# VH and VL mutants of an antibody Fv against a viral DNA-binding protein

The target is a helix-turn-helix DNA binding domain protein from Weaselvirus, and its sequence, possibly one domain of the protein, is: MDKLKVERSYSYGRHTFVWDETVLLKRSTIDRWVRRWRARAKEDAFTFVQDNRNADGIGSVELHYYFHGVPNARRMDIMEAG

The starting antibody Fv, with VH and VL each numbered sequentially from its first residue, is: VH: QVQLLQGGAGLLKPSETLSLTCAVYGGSLSSYNWSWIRQPPGKGLEWIGEILPDGSTYYNPSLESRISISVDTSKNQVFLRVRFVTAADTAVYFCSGRRSRSPEGAGLAIWGQGTMVTVSS VL: DIVMTQSPLSLPVTPGEPASISCRSSQSLLIFGGINLLVWYLQKPGQAPHLLIYLASIRFSGVPGRFSGSGSGTDFTLKISRVEVEDVGVYYCMQASYSTSTFGQGTKLEIK

Structure prediction before any mutation:
Amino acid sequence: MDKLKVERSYSYGRHTFVWDETVLLKRSTIDRWVRRWRARAKEDAFTFVQDNRNADGIGSVELHYYFHGVPNARRMDIMEAG
Amino acid sequence: QVQLLQGGAGLLKPSETLSLTCAVYGGSLSSYNWSWIRQPPGKGLEWIGEILPDGSTYYNPSLESRISISVDTSKNQVFLRVRFVTAADTAVYFCSGRRSRSPEGAGLAIWGQGTMVTVSS
Amino acid sequence: DIVMTQSPLSLPVTPGEPASISCRSSQSLLIFGGINLLVWYLQKPGQAPHLLIYLASIRFSGVPGRFSGSGSGTDFTLKISRVEVEDVGVYYCMQASYSTSTFGQGTKLEIK
């Protein structure tokens, strides 16, 4: 199966919010989202992507950025669909 | 269903170190952020700090130099230490928990019974 | 530092009447996604505080429907539509920012 299970979360400092949203996404869709995040990181010196996926595309990817002087992050946790 | 049971010293002399424990029953330490709050007699609540499941700590800036919060995962316990106490540290001390990965976790939903700590003058 | 200011500090109420408590923060508590990091607690006499409202307006599980929270940014309100005798105690707002929490001074609700 070319789809992976993705859980998305949002972090605001010491807070993490997960609204029980897990989706099945193609590897190509995940790669497209990461490319969009990397493009955002090139436009802002305080924005960066941390990509901790293994060779099979399993792991996590985080986008770190500041909003009104406060650190924020978006995270995908990527798992085998089953 | 998660219950907190507090223990530790109740009467201290100035300059001693306050050490309090909070035993966690019916839940995993890693599902919650653990906080300490204190209340001087007849006064309001003061947030002391918290520890996250990853070990990160956040402290009240006015107390930061004197406090530490830690966990012992093998004993399912949370600890507070306050160094160099004075009479101003006399208060009821509460441990509390908030869900680590939930919007509900903006609030402190689980509270211990409180431990009265008196620092002699 | 974020300063939390409650008003009034003392609130005598007749049972059955509405009550309203104001909480103001020195900085906006509104974050990305329209979320306000404002929490309300009640501390009944002799007890630990218990959670009433989180994210400014969401009732915690088991909290009676007569309690409601509203507001955004810097100005927040807790309302009790019909005060009951068991509602006596001290009400606290709390900011839950990215790195700290701060309580308001408390509002003592009592039966007159």
């Amino acid at each position: 199966m070319d789809k992976l299970k993705v859980e998305r979360s949002y972090s605001y400092g010491r807070h993490t919010f997960v609204w029980d949203e897990t989706v099945l996404l193609k590897r190509s869709t995940i790669d497209r989202w990461v490319r969009r995040w990397r493009a955002r990181a090139k436009e802002d010196a305080f924005t960066f992507v941390q990509d901790n996926r293994n060779a099979d595309g399993i792991g996590s990817v985080e986008l770190h950025y500041y909003f009104h002087g406060v650190p924020n992050a978006r995270r995908m946790d990527i798992m085998e669909a089953g | 269903q998660v219950q907190l049971l507090q223990g530790g010293a109740g009467l201290l002399k100035p300059s001693e170190t306050l050490s309090l424990t909070c035993a966690v029953y019916g839940g995993s330490l890693s599902s919650y952020n653990w906080s300490w709050i204190r209340q001087p007699p007849g006064k309001g609540l003061e947030w002391i700090g918290e520890i996250l499941p990853d070990g990160s700590t956040y402290y009240n800036p006015s107390l930061e130099s004197r406090i530490s919060i830690s966990v012992d995962t093998s004993k399912n316990q949370v600890f507070l230490r306050v160094r160099f106490v004075t009479a101003a540290d006399t208060a009821v001390y509460f441990c509390s928990g908030r869900r680590s990965r939930s919007p509900e976790g903006a609030g402190l939903a689980i509270w211990g019974q409180g431990t009265m700590v008196t620092v002699s003058s | 530092d974020i300063v939390m200011t409650q008003s009034p500090l003392s609130l005598p109420v007749t049972p059955g009447e509405p009550a309203s408590i104001s909480c103001r923060s020195s900085q906006s508590l509104l974050i990305f996604g329209g979320i306000n990091l404002l929490v309300w607690y009640l501390q009944k006499p002799g007890q630990a505080p218990h959670l009433l409202i989180y994210l400014a307006s969401i009732r915690f599980s088991g909290v009676p429907g007569r309690f409601s929270g509203s507001g955004s940014g810097t100005d927040f309100t807790l309302k009790i539509s019909r005060v009951e005798v068991e509602d006596v105690g001290v009400y606290y707002c709390m900011q839950a920012s990215y790195s700290t929490s701060t309580f308001g001074q408390g509002t003592k609700l009592e039966i007159k």

The structures and the shifts in binding described here were all judged by a structure prediction model from its view of the interface; nothing was measured at the bench.

## 1. VL S97R

The first mutation, S97R, fell in CDR-L3 of VL. The mutant was predicted to bind worse, so the starting design was kept. S97 had used its backbone to hydrogen-bond target R14 and H15. With R97, the model could not place the complex reliably. A likely reason is charge: a long, positive side chain was introduced close to the target's own positive R14.

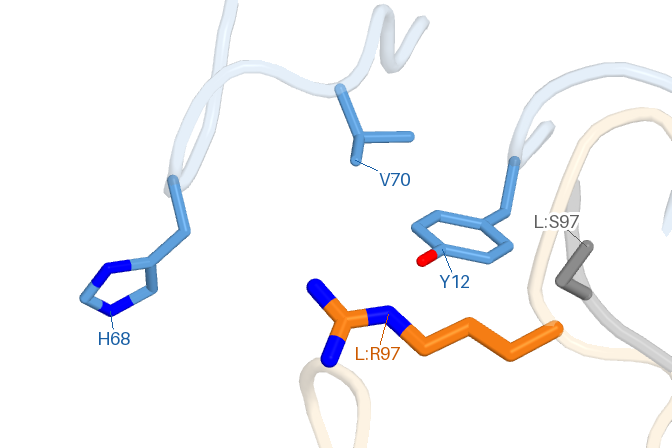
VL S97R laid onto the earlier design's pose, near target Y12, H68 and V70, with the old side chain gray, the new one orange and the target's residues blue. Each close-up shows one of several predicted models, with close polar atoms joined by dashes; the discussion ignores those that don't recur across predictions.

## 2. VL G33E

G33E placed an acidic side chain in CDR-L1 of VL. The calculation saw essentially no change, and the mutation was not carried forward. G33 had no lasting contact with the target, and neither did E33. The new charge apparently found no partner, which would fit the flat result.

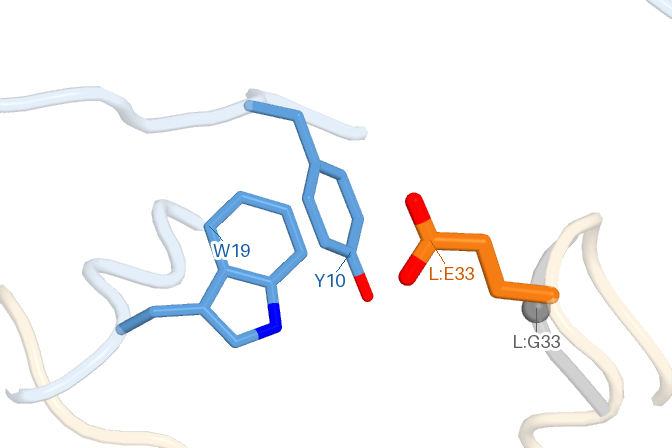
VL G33E, with target Y10 and W19.

## 3. VL T100N

In CDR-L3, T100N exchanged one small polar residue of VL for another. Predicted binding was about the same, and the best design so far stayed in place. T100 hydrogen-bonded target R14 through its backbone, and N100 did likewise. Because the side chain was not the part making this contact, its replacement probably mattered little.

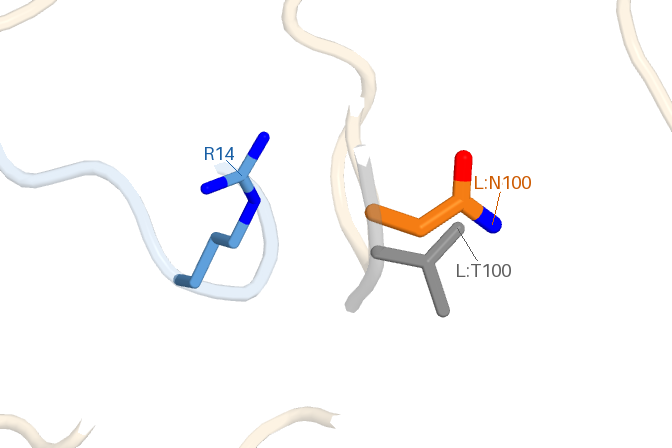
VL T100N, with target R14.

## 4. VL L37K

L37K put a lysine into CDR-L1 of VL. This was predicted to destabilize the complex severely, and the mutation was dropped. L37 had rested against the ring of target Y12, a largely nonpolar contact. The model found no dependable arrangement for the K37 mutant. Lysine's charge is presumably a poor replacement for a greasy side chain in that setting.

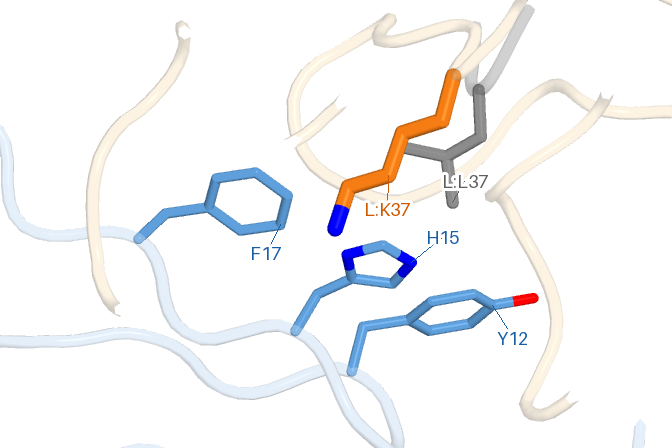
VL L37K laid onto the earlier design's pose, near target Y12, H15 and F17.

## 5. VH P103A

P103A trimmed a side chain in CDR-H3 of VH. The predicted effect was negligible, so the best design so far did not change. P103 had only grazed target F17 and V18; A103 still brushed F17 but no longer V18. So slight a contact probably had little to lose.

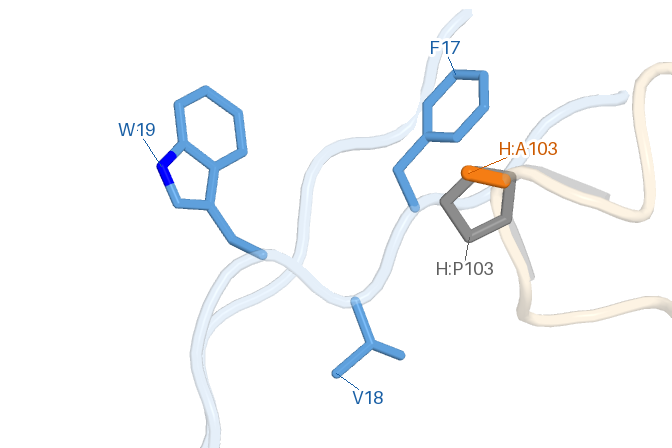
VH P103A, with target F17, V18 and W19.

## 6. VL S99W

S99W replaced a small polar residue in CDR-L3 of VL with the largest aromatic one. The mutant was favored by the calculation, a plain improvement, and W99 was carried forward. S99 had lightly touched target R14; W99 touched both R14 and V70, still only lightly.

Its neighbors changed more. The Y98 side chain gained a hydrogen bond to the backbone of target P71, while Y98 gave up a backbone-to-backbone bond with R14. In VH, the N33 side chain now bonded R14's backbone. The bulkier residue may have helped by resettling the loop, but these contacts do not settle the cause.

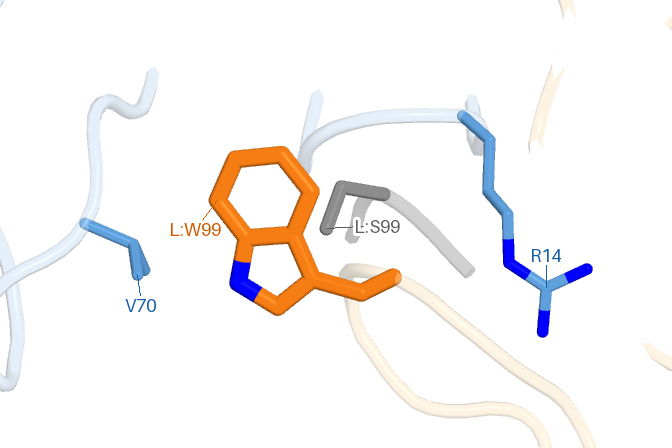
VL S99W, with target R14 and V70.

## 7. VL Y98E

Next to W99 in CDR-L3 of VL, Y98E swapped an aromatic residue for an acidic one. It was disfavored by the calculation, and Y98 was retained. Y98 had lain against target Y12, G13, V70 and P71 and hydrogen-bonded P71's backbone. E98 kept Y12 and V70, adding a hydrogen bond to Y12, but lost its contacts with G13 and P71. VH R101 also formed a new salt bridge with target D77, which did not rescue the mutant. Glutamate has neither tyrosine's ring nor its hydroxyl, a likely handicap here.

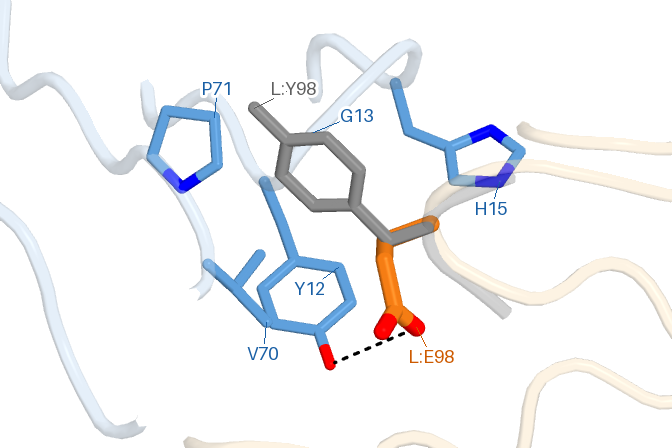
VL Y98E, with target Y12, G13, H15, V70 and P71.

## 8. VL W99D

W99D exchanged the tryptophan in CDR-L3 of VL for a small acid. Predicted binding held roughly level, so W99 remained in the best design so far. D99 still touched target R14 but not V70. Nearby, Y98 traded its bond to P71's backbone for a backbone pairing with R14, and VL F32 lost target F67. The contacts do not show why these changes balanced, though the result argues against any strict need for tryptophan's ring.

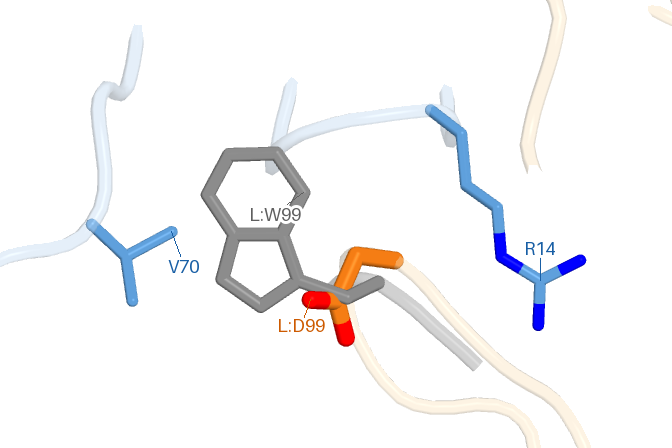
VL W99D, with target R14 and V70.

## 9. VL Y98W

Y98W kept an aromatic side chain in CDR-L3 of VL but made it larger. The mutant was predicted to bind worse and was set aside. W98 still covered target Y12, G13, V70 and P71, and it gained a backbone bond with R14. Missing were the side-chain bond to P71's backbone and the VH N33 bond to R14. Aromatic contact alone was evidently not enough, perhaps because tryptophan lacks tyrosine's hydroxyl.

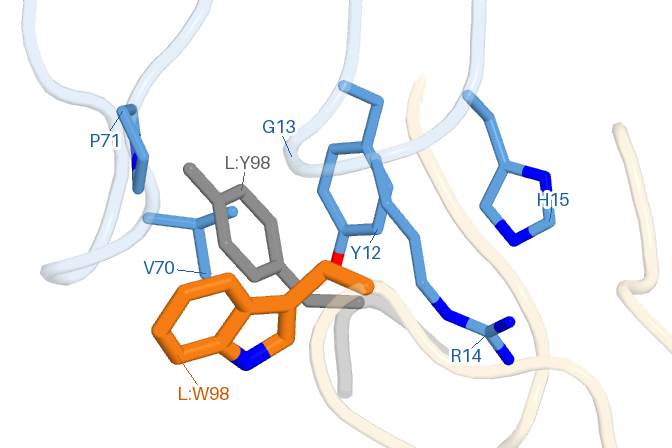
VL Y98W, with target Y12, G13, R14, H15, V70 and P71.

## 10. VL W99N

W99N tested a small, neutral polar residue in CDR-L3 of VL. The calculation hardly distinguished the mutant from the best design so far, which was left as it was. N99 lightly touched target R14 and lost V70. The side-chain bonds from Y98 to P71 and from VH N33 to R14 disappeared, while Y98 regained its backbone bond with R14 and VH R101 reached D77. Like D99, N99 suggests that this position tolerates quite different side chains.

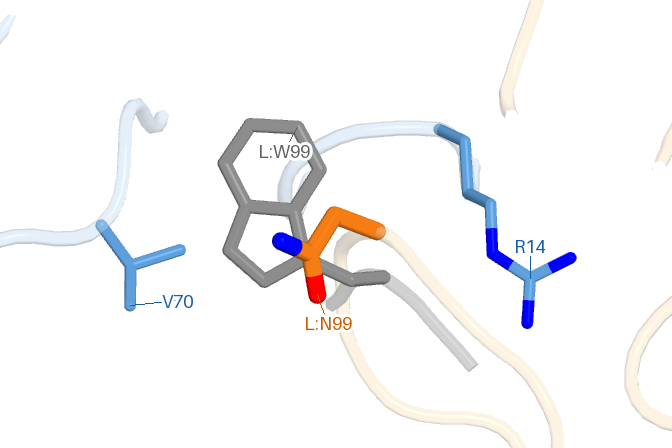
VL W99N, with target R14 and V70.

## 11. VH Y58L

Y58L removed an aromatic ring from CDR-H2 of VH. A large loss was predicted, and Y58 stayed. The tyrosine had lain against target R14, whereas the L58 mutant gave no trustworthy placement. Leucine is nonpolar but has no ring to set against the arginine, which may explain the loss.

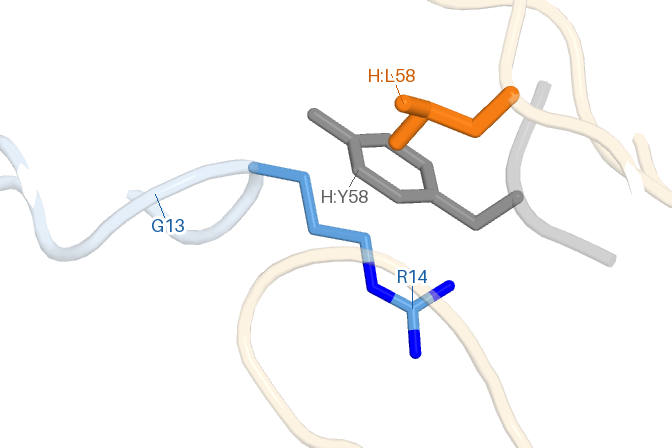
VH Y58L, with target G13 and R14.

## 12. VL I35P

I35P introduced a proline into CDR-L1 of VL. The predicted effect was strongly negative, and I35 was kept. The isoleucine had been in contact with target W19; with P35, no reliable complex emerged. Proline is smaller and stiffens the backbone, so either lost contact or a disturbed loop could be responsible.

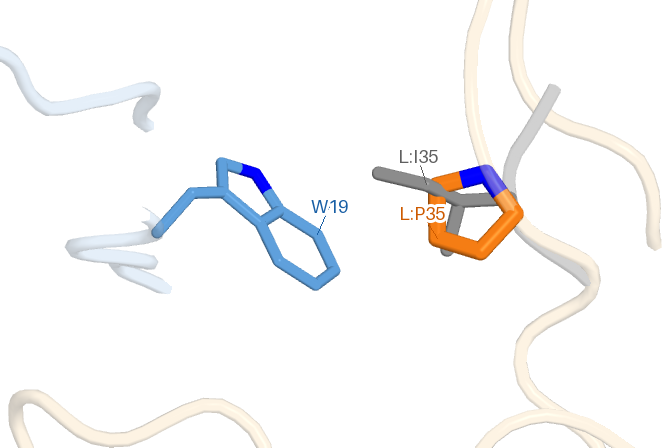
VL I35P laid onto the earlier design's pose, near target W19.

## 13. VL Y98F

Y98F took only the hydroxyl from the CDR-L3 tyrosine of VL. Even so, the mutant was predicted to bind worse and was not adopted. F98 kept its contacts with target Y12 and V70 but lost G13, P71 and the hydrogen bond to P71's backbone. VH N33 again lost its bond to R14, although VH P103 settled against F17. The missing hydroxyl is the simplest explanation, since the ring was still there.

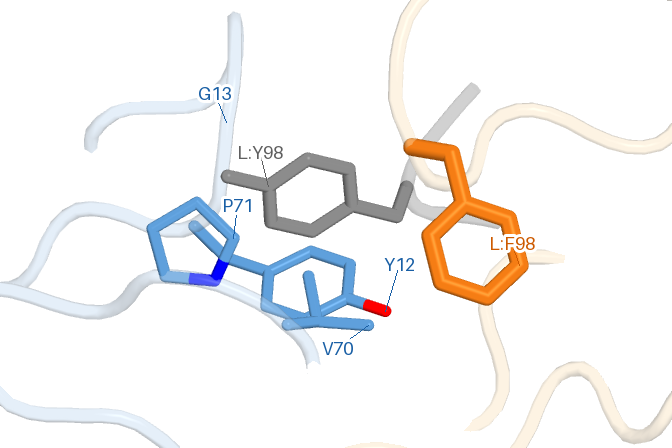
VL Y98F, with target Y12, G13, V70 and P71.

## 14. VH Y58K

Y58K put a positive charge in CDR-H2 of VH. This was predicted to destabilize the complex by a wide margin, so Y58 was kept once more. Its contact with target R14 gave way to a mutant the model could not dock with any certainty. Lysine, like leucine, lacks the ring, and it also brings a charge that should repel R14.

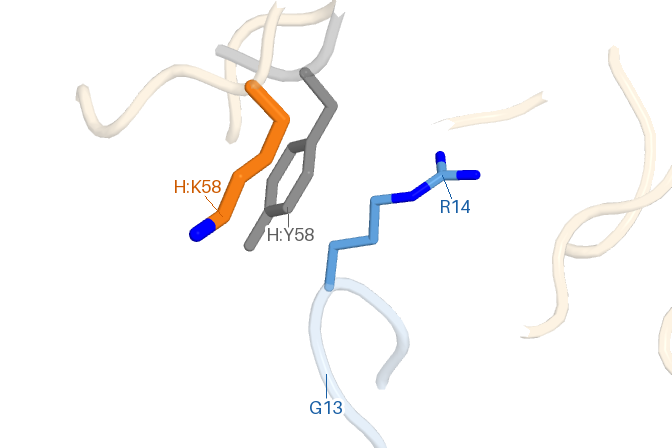
VH Y58K, with target G13 and R14.

## 15. VL Y98S

Y98S left a hydroxyl in CDR-L3 of VL but no ring. The calculation disfavored it, and Y98 survived again. S98 still met target Y12 and V70 and made a backbone bond with R14, but lost G13, P71 and the bond to P71's backbone. Serine is probably too small to do tyrosine's work, hydroxyl or not.

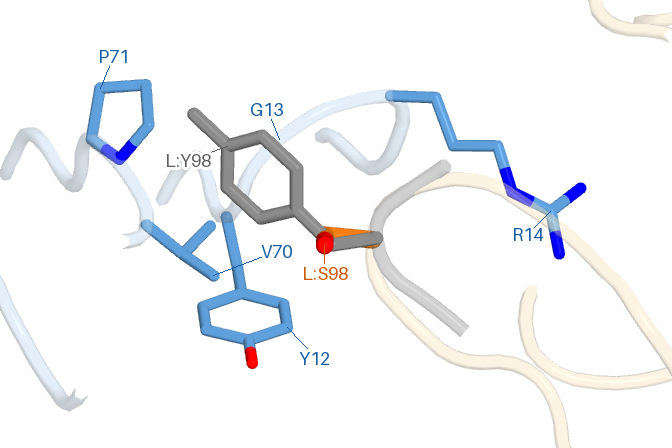
VL Y98S, with target Y12, G13, R14, V70 and P71.

## 16. VL F32P

F32P replaced an aromatic residue in CDR-L1 of VL with proline. The mutant was predicted to bind far better, and P32 joined W99 in the best design so far. F32 had contacted target Y10, F67 and R74; P32 kept Y10 and F67 but released R74. Its neighbor I31 gained contact with F67. Proline's rigidity may have favored a better loop shape, though the contacts alone do not account for so large a gain.

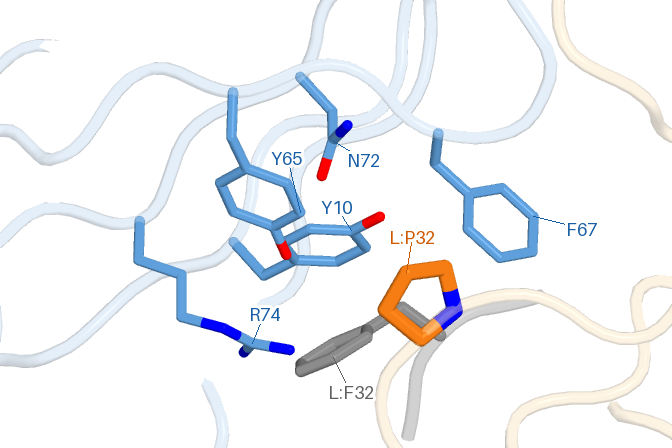
VL F32P, with target Y10, Y65, F67, N72 and R74.

## 17. VL Y98E

Y98E was made again, now in the VL carrying P32. It was predicted to bind far worse, and Y98 was retained. E98 again hydrogen-bonded target Y12 and stayed against Y12 and V70, while losing G13, P71 and the bond to P71's backbone. I31 also lost its contact with F67. As before, an acid offers neither the ring nor the hydroxyl of tyrosine.

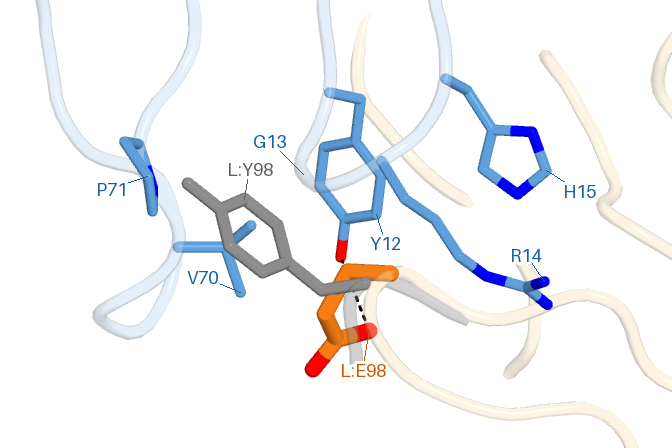
VL Y98E, with target Y12, G13, R14, H15, V70 and P71.

## 18. VH R101F

R101F replaced a positive residue in CDR-H3 of VH with an aromatic one. A large drop in binding was predicted, and R101 was kept. R101 had formed a salt bridge with target E7, paired with V18 through its backbone and lain against V18. F101 met T16 and V18 instead. Its ring cannot replace the charge pairing with E7, a likely part of the loss.

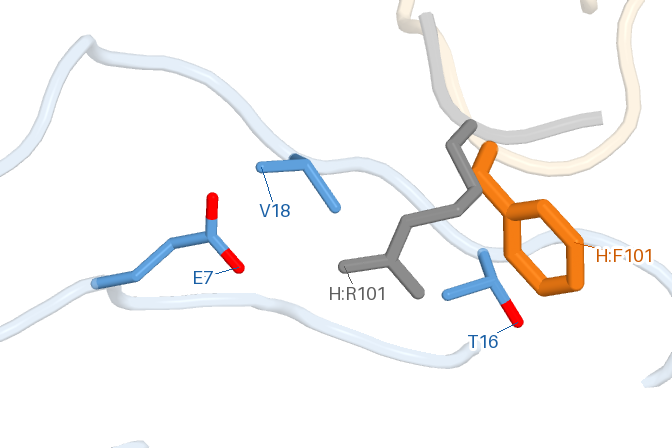
VH R101F, with target E7, T16 and V18.

## The best design

The overall best design was the one carrying VL S99W and F32P. It was predicted to bind far better than the start, with moderate confidence in its modelled interface. Its sequence is: VH: QVQLLQGGAGLLKPSETLSLTCAVYGGSLSSYNWSWIRQPPGKGLEWIGEILPDGSTYYNPSLESRISISVDTSKNQVFLRVRFVTAADTAVYFCSGRRSRSPEGAGLAIWGQGTMVTVSS VL: DIVMTQSPLSLPVTPGEPASISCRSSQSLLIPGGINLLVWYLQKPGQAPHLLIYLASIRFSGVPGRFSGSGSGTDFTLKISRVEVEDVGVYYCMQASYWTSTFGQGTKLEIK

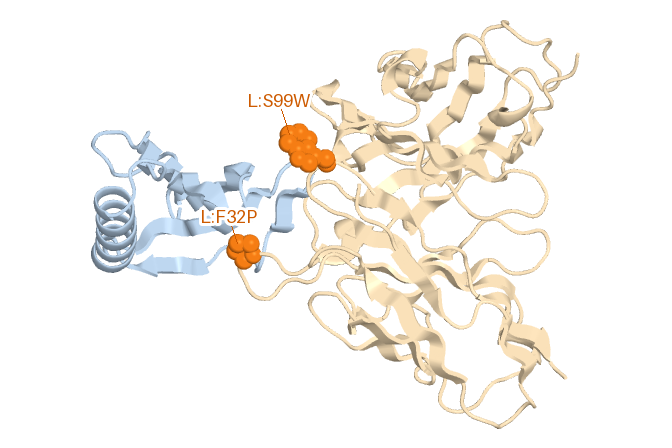
The whole final complex, with the target pale blue, the binder pale orange and the side chains that differ from the start as orange spheres.

## What this target wants from a binder

The predictions favor tyrosine at VL 98, facing target Y12, G13, V70 and P71. Tryptophan and phenylalanine kept a ring, serine kept a hydroxyl and glutamate kept neither; all were disfavored. Tyrosine's combination seems to matter, though its bond to P71 cannot be the whole story, because the W99 mutants that lost it held level.

Around target R14, they favor an aromatic residue at VH 58 and argue against adding positive charge there or at VL 97. VH R101 suits acidic E7. VH E50 also forms a salt bridge with R14, but it was never mutated.

In CDR-L1, the nonpolar L37 and I35 are worth keeping against Y12 and W19: lysine at 37 and proline at 35 were both strongly disfavored. Proline was favored at 32, so its value depends on position.

VL 99 appears permissive: tryptophan improved on serine, yet aspartate and asparagine matched tryptophan. The single changes tried at VL 33, VL 100 and VH 103 made little predicted difference, so these positions look like poor places to seek large gains.